Nanobody mutants against a DUF4258 domain-containing protein

The target is a DUF4258 domain-containing protein from Actinomycetota.

Target sequence: MDDKRLSGYPDGGVVIAESARKHGVSDEDMVHAARHAIAEVGQGDRVLLIGAGLDGSLLEVVVLDPDTDPVIIHAMALRPKFYAYLPWGR

Starting nanobody, numbered sequentially along the chain: QVQLVESGGGLVQSGDSLRLSCTASGRIFGIRSTGWYRQAPGKRRELVADITSSGKTNYADSVKGRFTISRDNTKDTVYLQMNSLKPEDTAVYYCNAKMLLSSEEYWGKGTQVTVSS

Predicted starting complex, target first:
Amino acid sequence: MDDKRLSGYPDGGVVIAESARKHGVSDEDMVHAARHAIAEVGQGDRVLLIGAGLDGSLLEVVVLDPDTDPVIIHAMALRPKFYAYLPWGR
Amino acid sequence: QVQLVESGGGLVQSGDSLRLSCTASGRIFGIRSTGWYRQAPGKRRELVADITSSGKTNYADSVKGRFTISRDNTKDTVYLQMNSLKPEDTAVYYCNAKMLLSSEEYWGKGTQVTVSS
Repeated sequence: MDDKRLSGYPDGGVVIAESARKHGVSDEDMVHAARHAIAEVGQGDRVLLIGAGLDGSLLEVVVLDPDTDPVIIHAMALRPKFYAYLPWGR
Repeated sequence: QVQLVESGGGLVQSGDSLRLSCTASGRIFGIRSTGWYRQAPGKRRELVADITSSGKTNYADSVKGRFTISRDNTKDTVYLQMNSLKPEDTAVYYCNAKMLLSSEEYWGKGTQVTVSS
């Protein structure tokens, strides 16, 4: 039985909430981007991770409760307001 | 490949202080926790202290009140301040980082701390 709100996946037990899928980012892409992040922004009880999906497009991925039971709750194409966190001169 | 690099170990006398540092060889994002383990000869490796991404700390009972873990995000460095050192603190101290969204862990190669009476 697969509970998409809190389900784990065989690829390491990553829990993804349904809210993370609202913008059409696949589970594979958001997990890949988050595991290979190139920047992060702490936001209280959550962390925003910036990374590339499998096709190389930049995504923002938000993880709730990083200290305890982390859940990906948001993923979408990286918005311009976060471009300042990208590394320059790579 | 990311490597964790420890520094600050050495030979000291009982009652002295040491400060260990752990720095990653490259930028790592998405860390759940970073911490220190120690292993004395003939003993199992044991957790000493760790600090989560939000800054919550956890300590082994044997070091509470004497050791303090802290993080400097501007330098990507985690510190272990070890005060009131005792001979039983003698061990190799290893830095460890646990990843937020996988079972991956990174380990340093360790730094020797020796506390003489």

All structures and outcomes here are computed predictions, and none has been tested by experiment.

1. Is this binder improved by L101Y? It appears not; predicted binding worsens greatly. In CDR3 of the starting design, our first parent, L101 rests against the target's V14, V63 and I72, while its backbone hydrogen-bonds to the target's R35. With tyrosine there, the nanobody can no longer be placed reliably. These aliphatic residues are natural partners for leucine, and a larger ring tipped with a hydroxyl may fit them poorly.

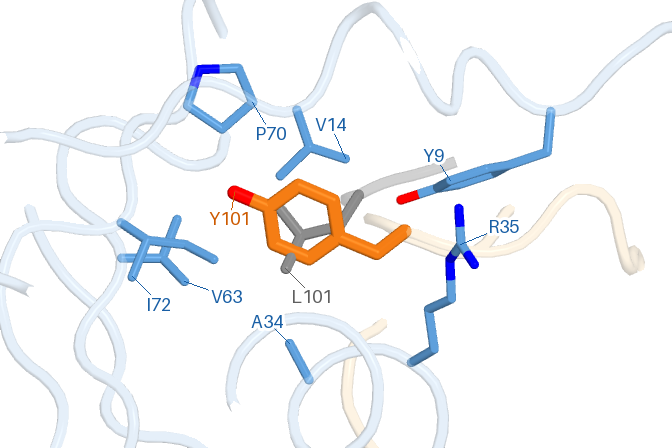
The L101Y swap near the target's V14, R35, V63 and I72, with the old side chain in gray, the new one in orange and target residues in blue. Dashes in these pictures mark polar contacts in a single prediction; only those that persist from model to model count as bonds in the text.

2. Which way does R32I move binding to the target? Steeply downward, in the prediction. The parent's R32, in CDR1, hydrogen-bonds to the backbone of the target's T68 and lies against its P70, whereas the mutant has no dependable binding position. Isoleucine is shorter and has no side-chain hydrogen-bond donor, so it probably cannot hold this target loop as arginine does.

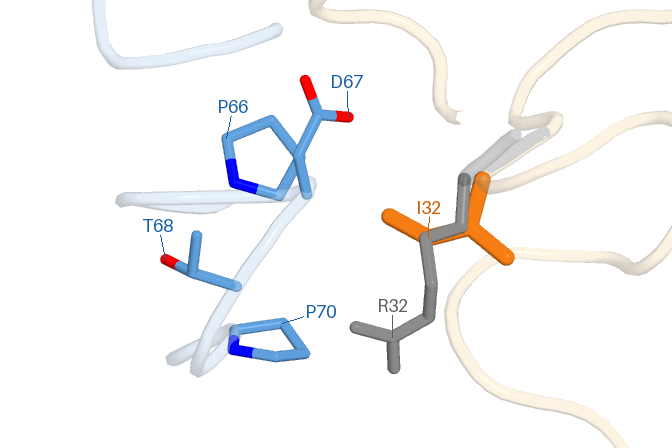
The R32I swap beside the target's P66, D67, T68 and P70.

3. If the L101W mutant were made, would it lose grip on the target? Yes, its grip is expected to loosen greatly. Leucine's fit against the target's V14, V63 and I72 gives way to an uncertain placement of the whole binder. Tryptophan offers plenty of hydrophobic surface, so this result and the tyrosine one together suggest that size and shape limit what the site accepts.

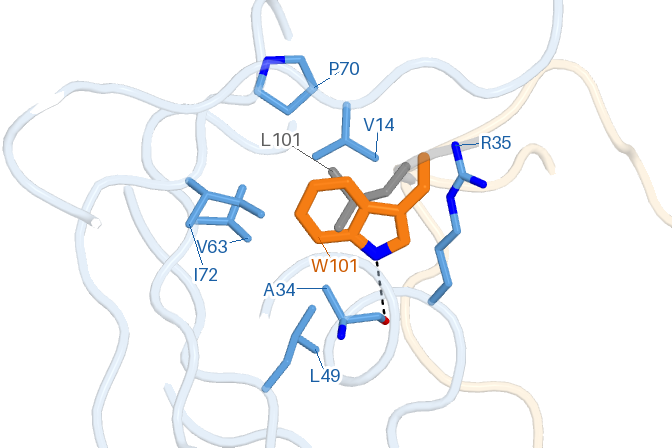
The L101W swap among the target's V14, A34, L49, V63 and I72.

4. Should L100Y go into an affinity-maturation round? No; it seems to undermine predicted binding severely. L100, also in CDR3, covers a nonpolar patch formed by the target's V63, P66 and P70. The tyrosine mutant yields no trustworthy arrangement, so we cannot read its contacts, but a long, rigid aromatic side chain may be too much for this patch as well.

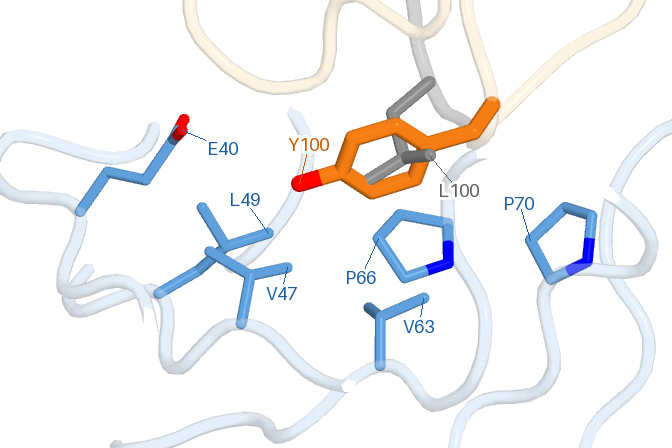
The L100Y swap near the target's V63, P66 and P70.

5. What's the likely effect of S53N? A gain in predicted binding. In CDR2, S53 hydrogen-bonds to the target's D67. Asparagine holds D67 through its backbone, leans on the target's P66 and forms a hydrogen bond to the target's E40. Its longer side chain and amide donor plausibly help it span the gap between the strand carrying E40 and the loop carrying D67. This mutant becomes the parent.

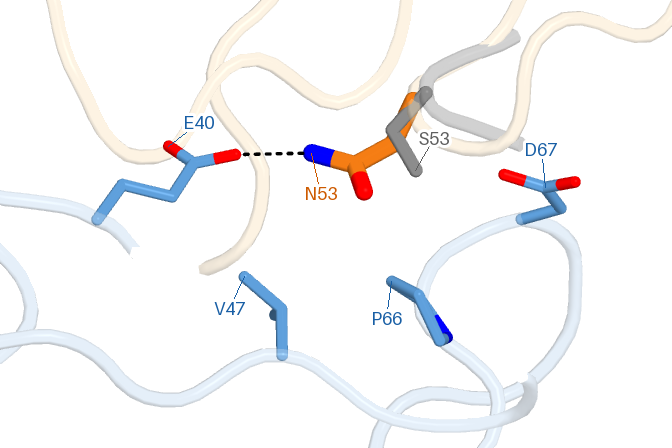
The S53N swap with the target's E40, V47, P66 and D67.

6. Does N53G increase binding, decrease it or leave it unchanged? Predicted binding is about unchanged. Glycine gives up asparagine's contacts with the target's E40 and P66 and only grazes its D67, and the binder's S54 loses its backbone hydrogen bond to D67. The contacts do not explain why this costs so little, and they warn us against crediting the previous gain to the E40 bond alone. The parent keeps N53.

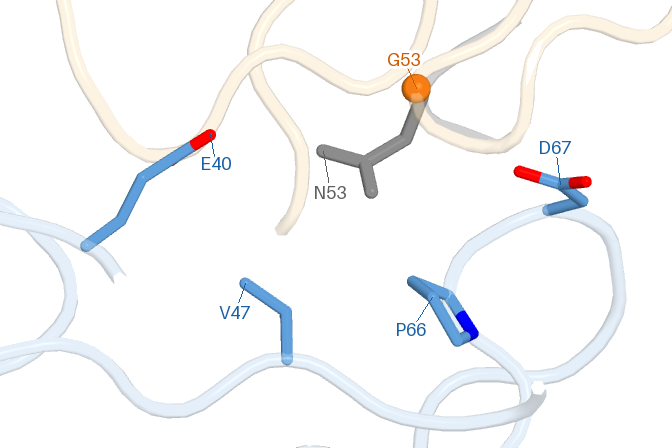
The N53G swap near the target's E40, P66 and D67.

7. Is the parent improved by S102N? It appears not; computed binding worsens. S102, in CDR3, sits against R35 on a target helix, while asparagine makes only glancing contact with it. The larger amide may be unable to settle as close as the small serine does, and it finds no new partner to compensate.

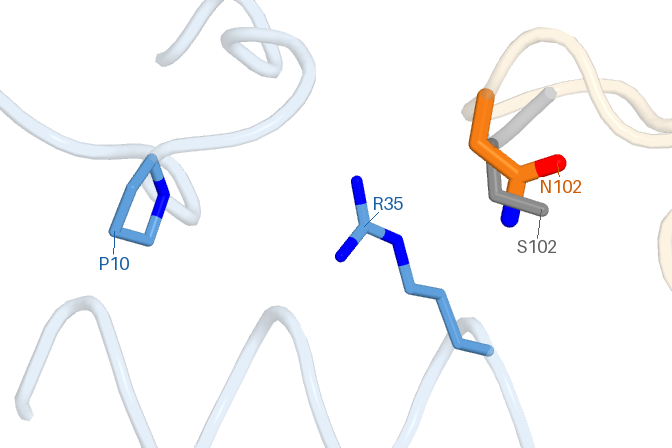
The S102N swap beside the target's P10 and R35.

8. In which direction does L100I shift binding? In neither, to any clear degree, according to the prediction. Isoleucine keeps leucine's contacts with the target's P66 and P70 but no longer reaches its V63. Elsewhere, the binder's R32 comes to rest against the target's D67. A nonpolar side chain of the same size seems tolerable in this parent, but with no advantage to the swap, L100 stays.

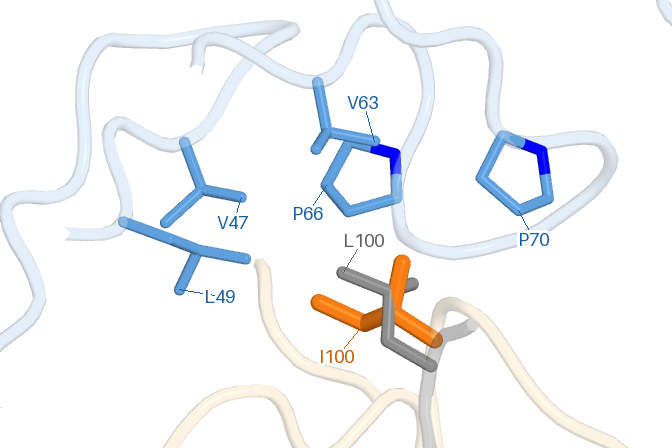
The L100I swap near the target's V63, P66 and P70.

9. Would the I31M mutant lose grip on the target? No, its predicted grip stays about the same. I31, in CDR1, merely brushes the target's E40, and methionine does likewise. Exchanging one nonpolar side chain for another probably matters little where neither is really engaged. The parent is unchanged.

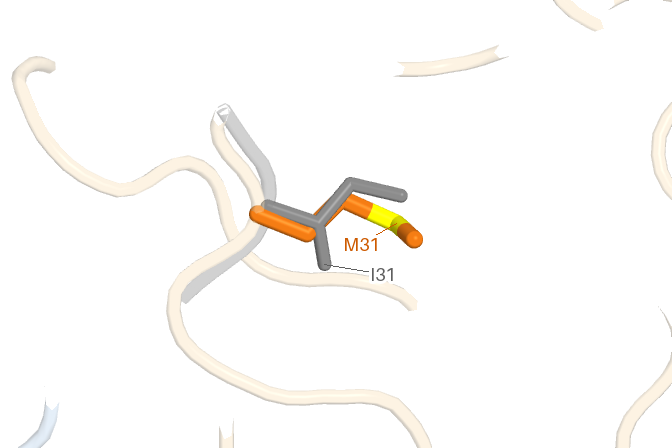
The I31M swap, with no target residue close enough to be drawn.

10. Does R32Y belong in an affinity-maturation round? No; it seems to weaken modelled binding greatly. Arginine's hydrogen bond to the backbone of the target's T68 disappears, and tyrosine finds no lasting contact. The nanobody shifts: its I31 moves onto the target's E40 and L49, while its F29 comes away from the target's A37, A39 and E40. Since both tyrosine and isoleucine fare so poorly, arginine's long, flexible reach to that backbone may help set the binder's orientation.

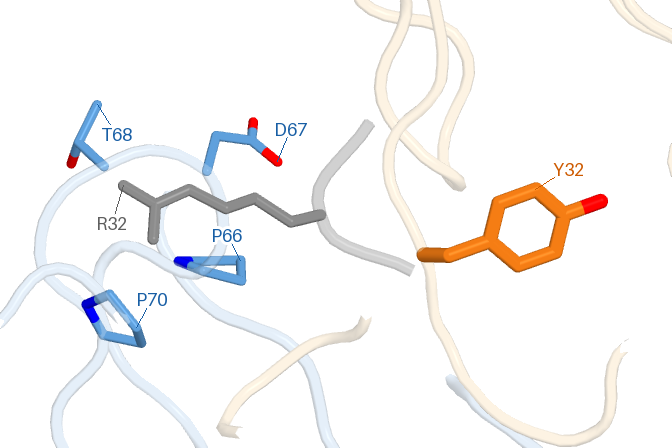
The R32Y swap beside the target's P66, D67, T68 and P70.

11. What is S54R likely to do? It improves predicted binding. S54, in CDR2, hydrogen-bonds to the target's D67 through both its side chain and its backbone. Arginine keeps the backbone bond, lies along the target's G42, P66 and D67, and reaches out to hydrogen-bond with the backbone of the target's G44. The binder's R27 also picks up the target's H36, although its L101 lets go of the target's A34.

Glycines leave the target's backbone exposed, which probably suits a long side chain ending in hydrogen-bond donors. No salt bridge with D67 appears, so the gain should not simply be read as charge pairing. The parent now carries S53N and S54R.

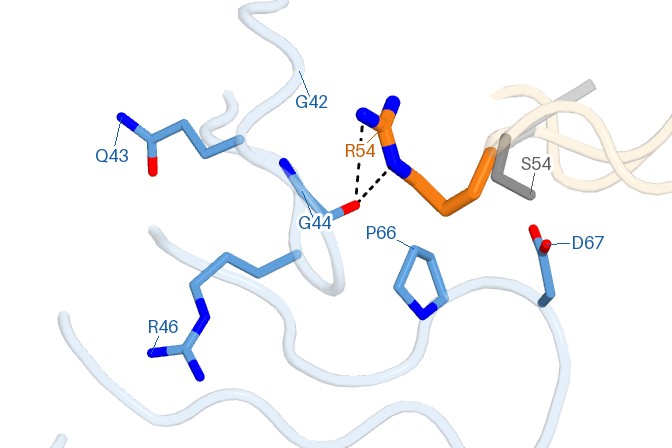
The S54R swap among the target's G42, G44, P66 and D67.

12. With R54 in place, is binding increased, decreased or unchanged by L100I? Decreased, in the prediction. Again isoleucine keeps the target's P66 and P70 but loses its V63, and again the binder's R32 gains contact with the target's D67. This time, however, the binder's N53 also slips off the target's P66. The binder's residues 53, 54 and 100 all meet that proline in this parent, which may leave less freedom for isoleucine's different branching. A swap that is neutral in one parent can be costly in the next.

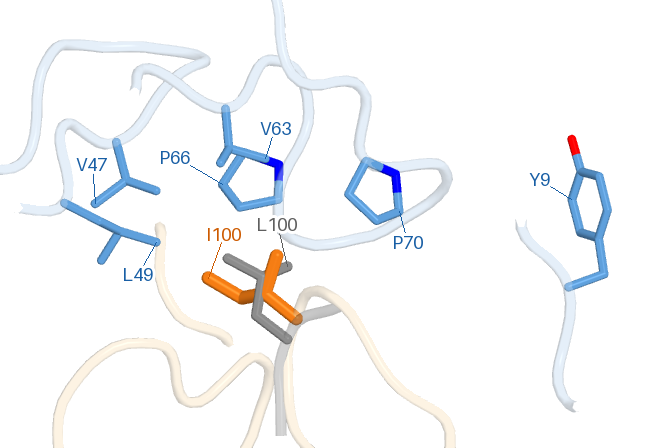
The L100I swap in the R54 parent, near the target's V63, P66 and P70.

13. Is the nanobody improved by G30E? It appears not; predicted binding falls sharply. G30, in CDR1, uses its backbone to hydrogen-bond with the target's E40, and the mutant cannot be positioned with any certainty. Glutamate brings bulk to a close backbone approach and puts a negative charge near an acidic residue. Either could be responsible, as could the loss of glycine's flexibility.

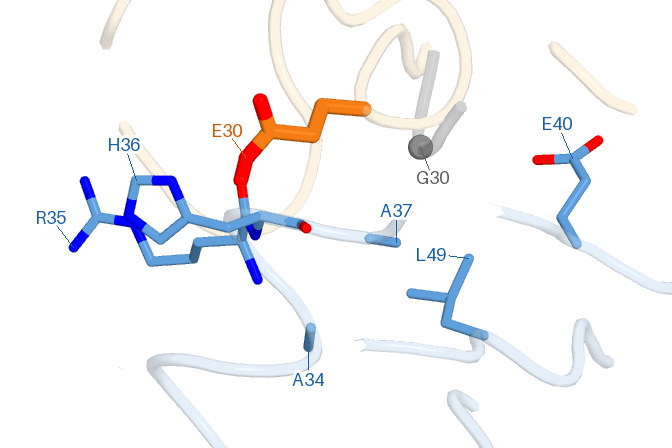
The G30E swap near the target's R35, H36, A37 and E40.

14. Does N53R send binding up, down or nowhere? Far down, as computed. Locally the swap looks attractive: the hydrogen bond to the target's E40 becomes a salt bridge, while the P66 contact and the backbone bond to D67 survive. But the binder's neighboring R54 loses its seat on the target's G42 and P66. Two adjacent arginines may crowd or repel each other, costing more than the salt bridge returns.

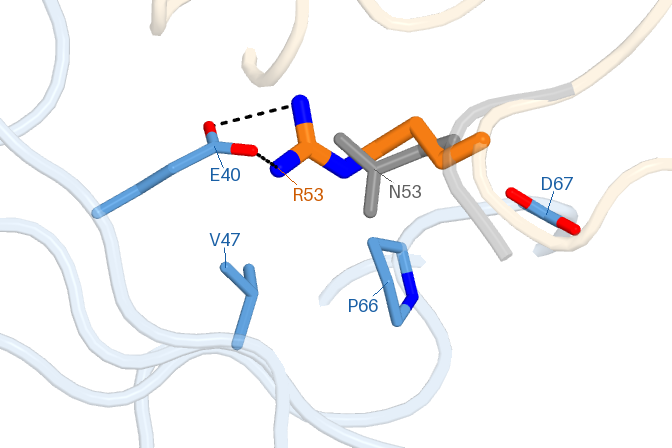
The N53R swap with the target's E40, V47, P66 and D67.

15. If the S103T mutant were made, would its grip loosen? No, it is expected to hold about as well as the parent. S103, in CDR3, touches the target's L6, while threonine has no persistent contact with the target. That loop contact therefore seems to contribute little. The parent keeps its serine.

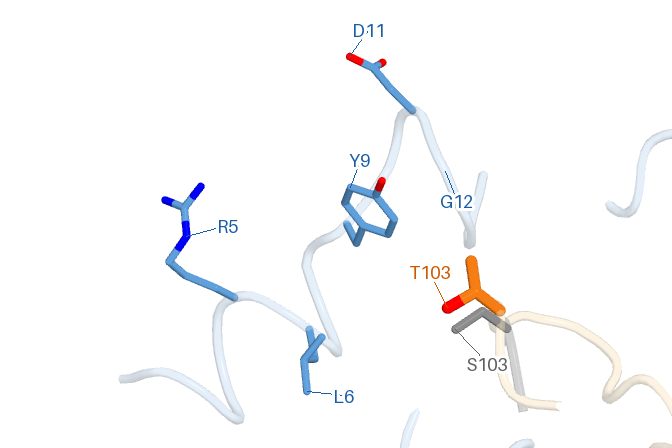
The S103T swap near the target's L6, Y9 and D11.

16. Should T52A be taken into affinity maturation? It is optional; predicted binding seems unaffected. T52, in CDR2, both touches and hydrogen-bonds to the target's D67, and alanine keeps only the touch. However, the binder's G55 and K56 now form backbone hydrogen bonds to D67, with K56 also resting against it. Meanwhile the binder's R27 leaves the target's H36, and its L101 leaves the target's V63 and P70. The gains and losses may roughly cancel, with the loop's backbone standing in for the missing hydroxyl. T52 is retained.

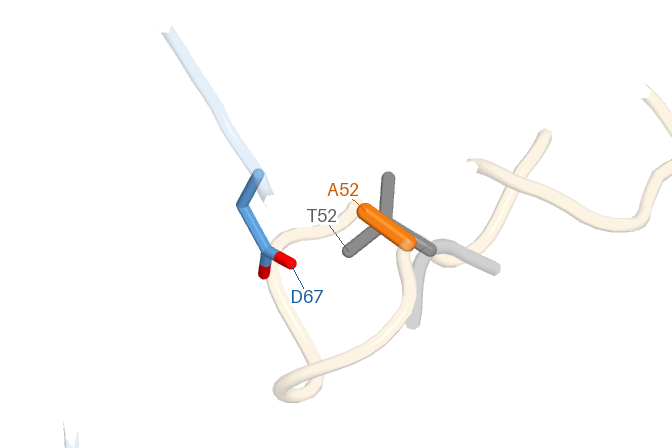
The T52A swap beside the target's D67.

17. What's the likely effect of N53S, which restores the original serine? A large loss in predicted binding. Serine hydrogen-bonds to the target's D67 but lacks asparagine's contacts with E40 and P66. The changes spread: the binder's R54 loses the target's G42, its R27 loses H36 and its L101 loses P70. Asparagine may help keep R54 seated, though the earlier tolerance of glycine, when residue 54 was still serine, suggests that this position's needs depend on its neighbor.

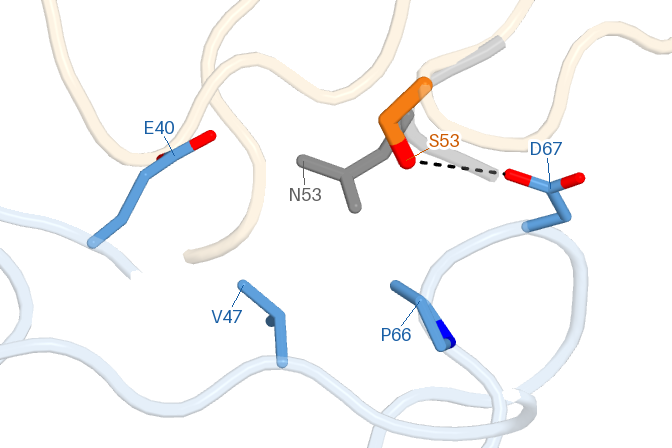
The N53S swap with the target's E40, V47, P66 and D67.

18. In the parent carrying N53 and R54, does L101Y raise binding, lower it or leave it alone? It lowers predicted binding greatly. This time the mutant's contacts can be read. Tyrosine keeps leucine's contacts with the target's V14, V63, P70 and I72 and the backbone bond to its R35, and it adds the target's Y9 and A34. These contacts do not account for the loss. A strained fit or a buried hydroxyl without a partner is possible; in any case, touching more of the target does not guarantee a better design.

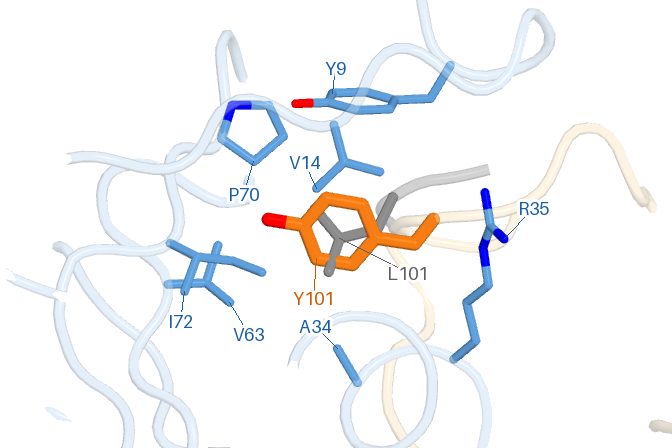
The L101Y swap in the R54 parent, among the target's Y9, V14, A34, V63, P70 and I72.

19. Is this binder improved by R54W? It appears not; modelled binding worsens greatly. Tryptophan lies against the target's V47, P66 and D67, but gives up arginine's contact with G42 and its hydrogen bonds to G44 and D67. The binder's N53 also loses its hold on the target's E40, P66 and D67. The rigid ring seems unable to follow arginine's path to the G44 backbone, and it may push its neighbor out of place.

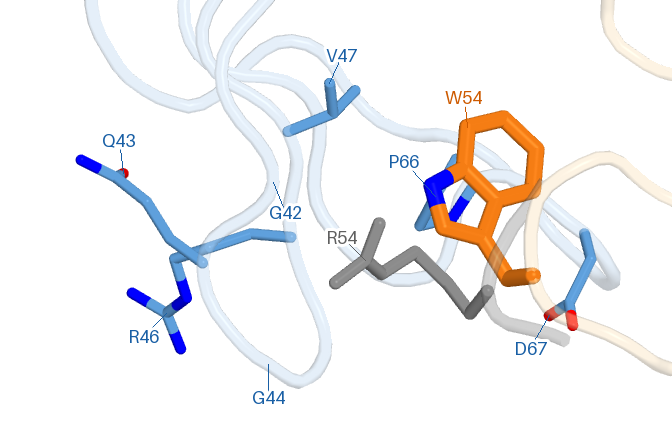
The R54W swap among the target's G42, G44, V47, P66 and D67.

The best design overall is the parent carrying S53N and S54R. It is predicted to bind far better than the starting nanobody, and its interface is modelled with confidence.

Final sequence: QVQLVESGGGLVQSGDSLRLSCTASGRIFGIRSTGWYRQAPGKRRELVADITNRGKTNYADSVKGRFTISRDNTKDTVYLQMNSLKPEDTAVYYCNAKMLLSSEEYWGKGTQVTVSS

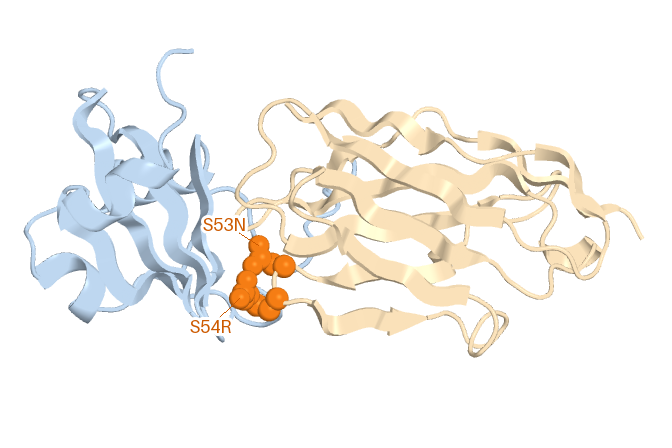
The whole final complex, with the target in pale blue, the binder in pale orange and the side chains that differ from the start as orange spheres.

What does this target want from a binder? In CDR2, the predictions favor asparagine at 53, linking the target's E40, P66 and D67, together with arginine at 54, reaching past the target's G42 to the backbone of G44. The two are best treated as a pair: serine or arginine at 53 disturbs R54, and tryptophan at 54 disturbs N53.

In CDR3, the predictions favor leucine at both 100 and 101, covering the target's nonpolar V14, V63, P66, P70 and I72, with the backbone of 101 bonded to the target's R35. Serine is preferred to asparagine at 102. In CDR1, they favor glycine at 30, whose backbone meets the target's E40, and arginine at 32, although R32 was varied only in earlier parents and is not among the final design's main contacts. The binder's F29 lies along the target's A37 to E40, but was never swapped.

The binder's positions 31, 52 and 103 tolerate the modest swaps tried, without predicted benefit. The predictions argue against aromatic rings at 32, 54, 100 and 101, glutamate at 30, isoleucine at 32 and, once R54 is present, isoleucine at 100. They also argue against accepting an extra contact, even a salt bridge, that unseats the residue next door.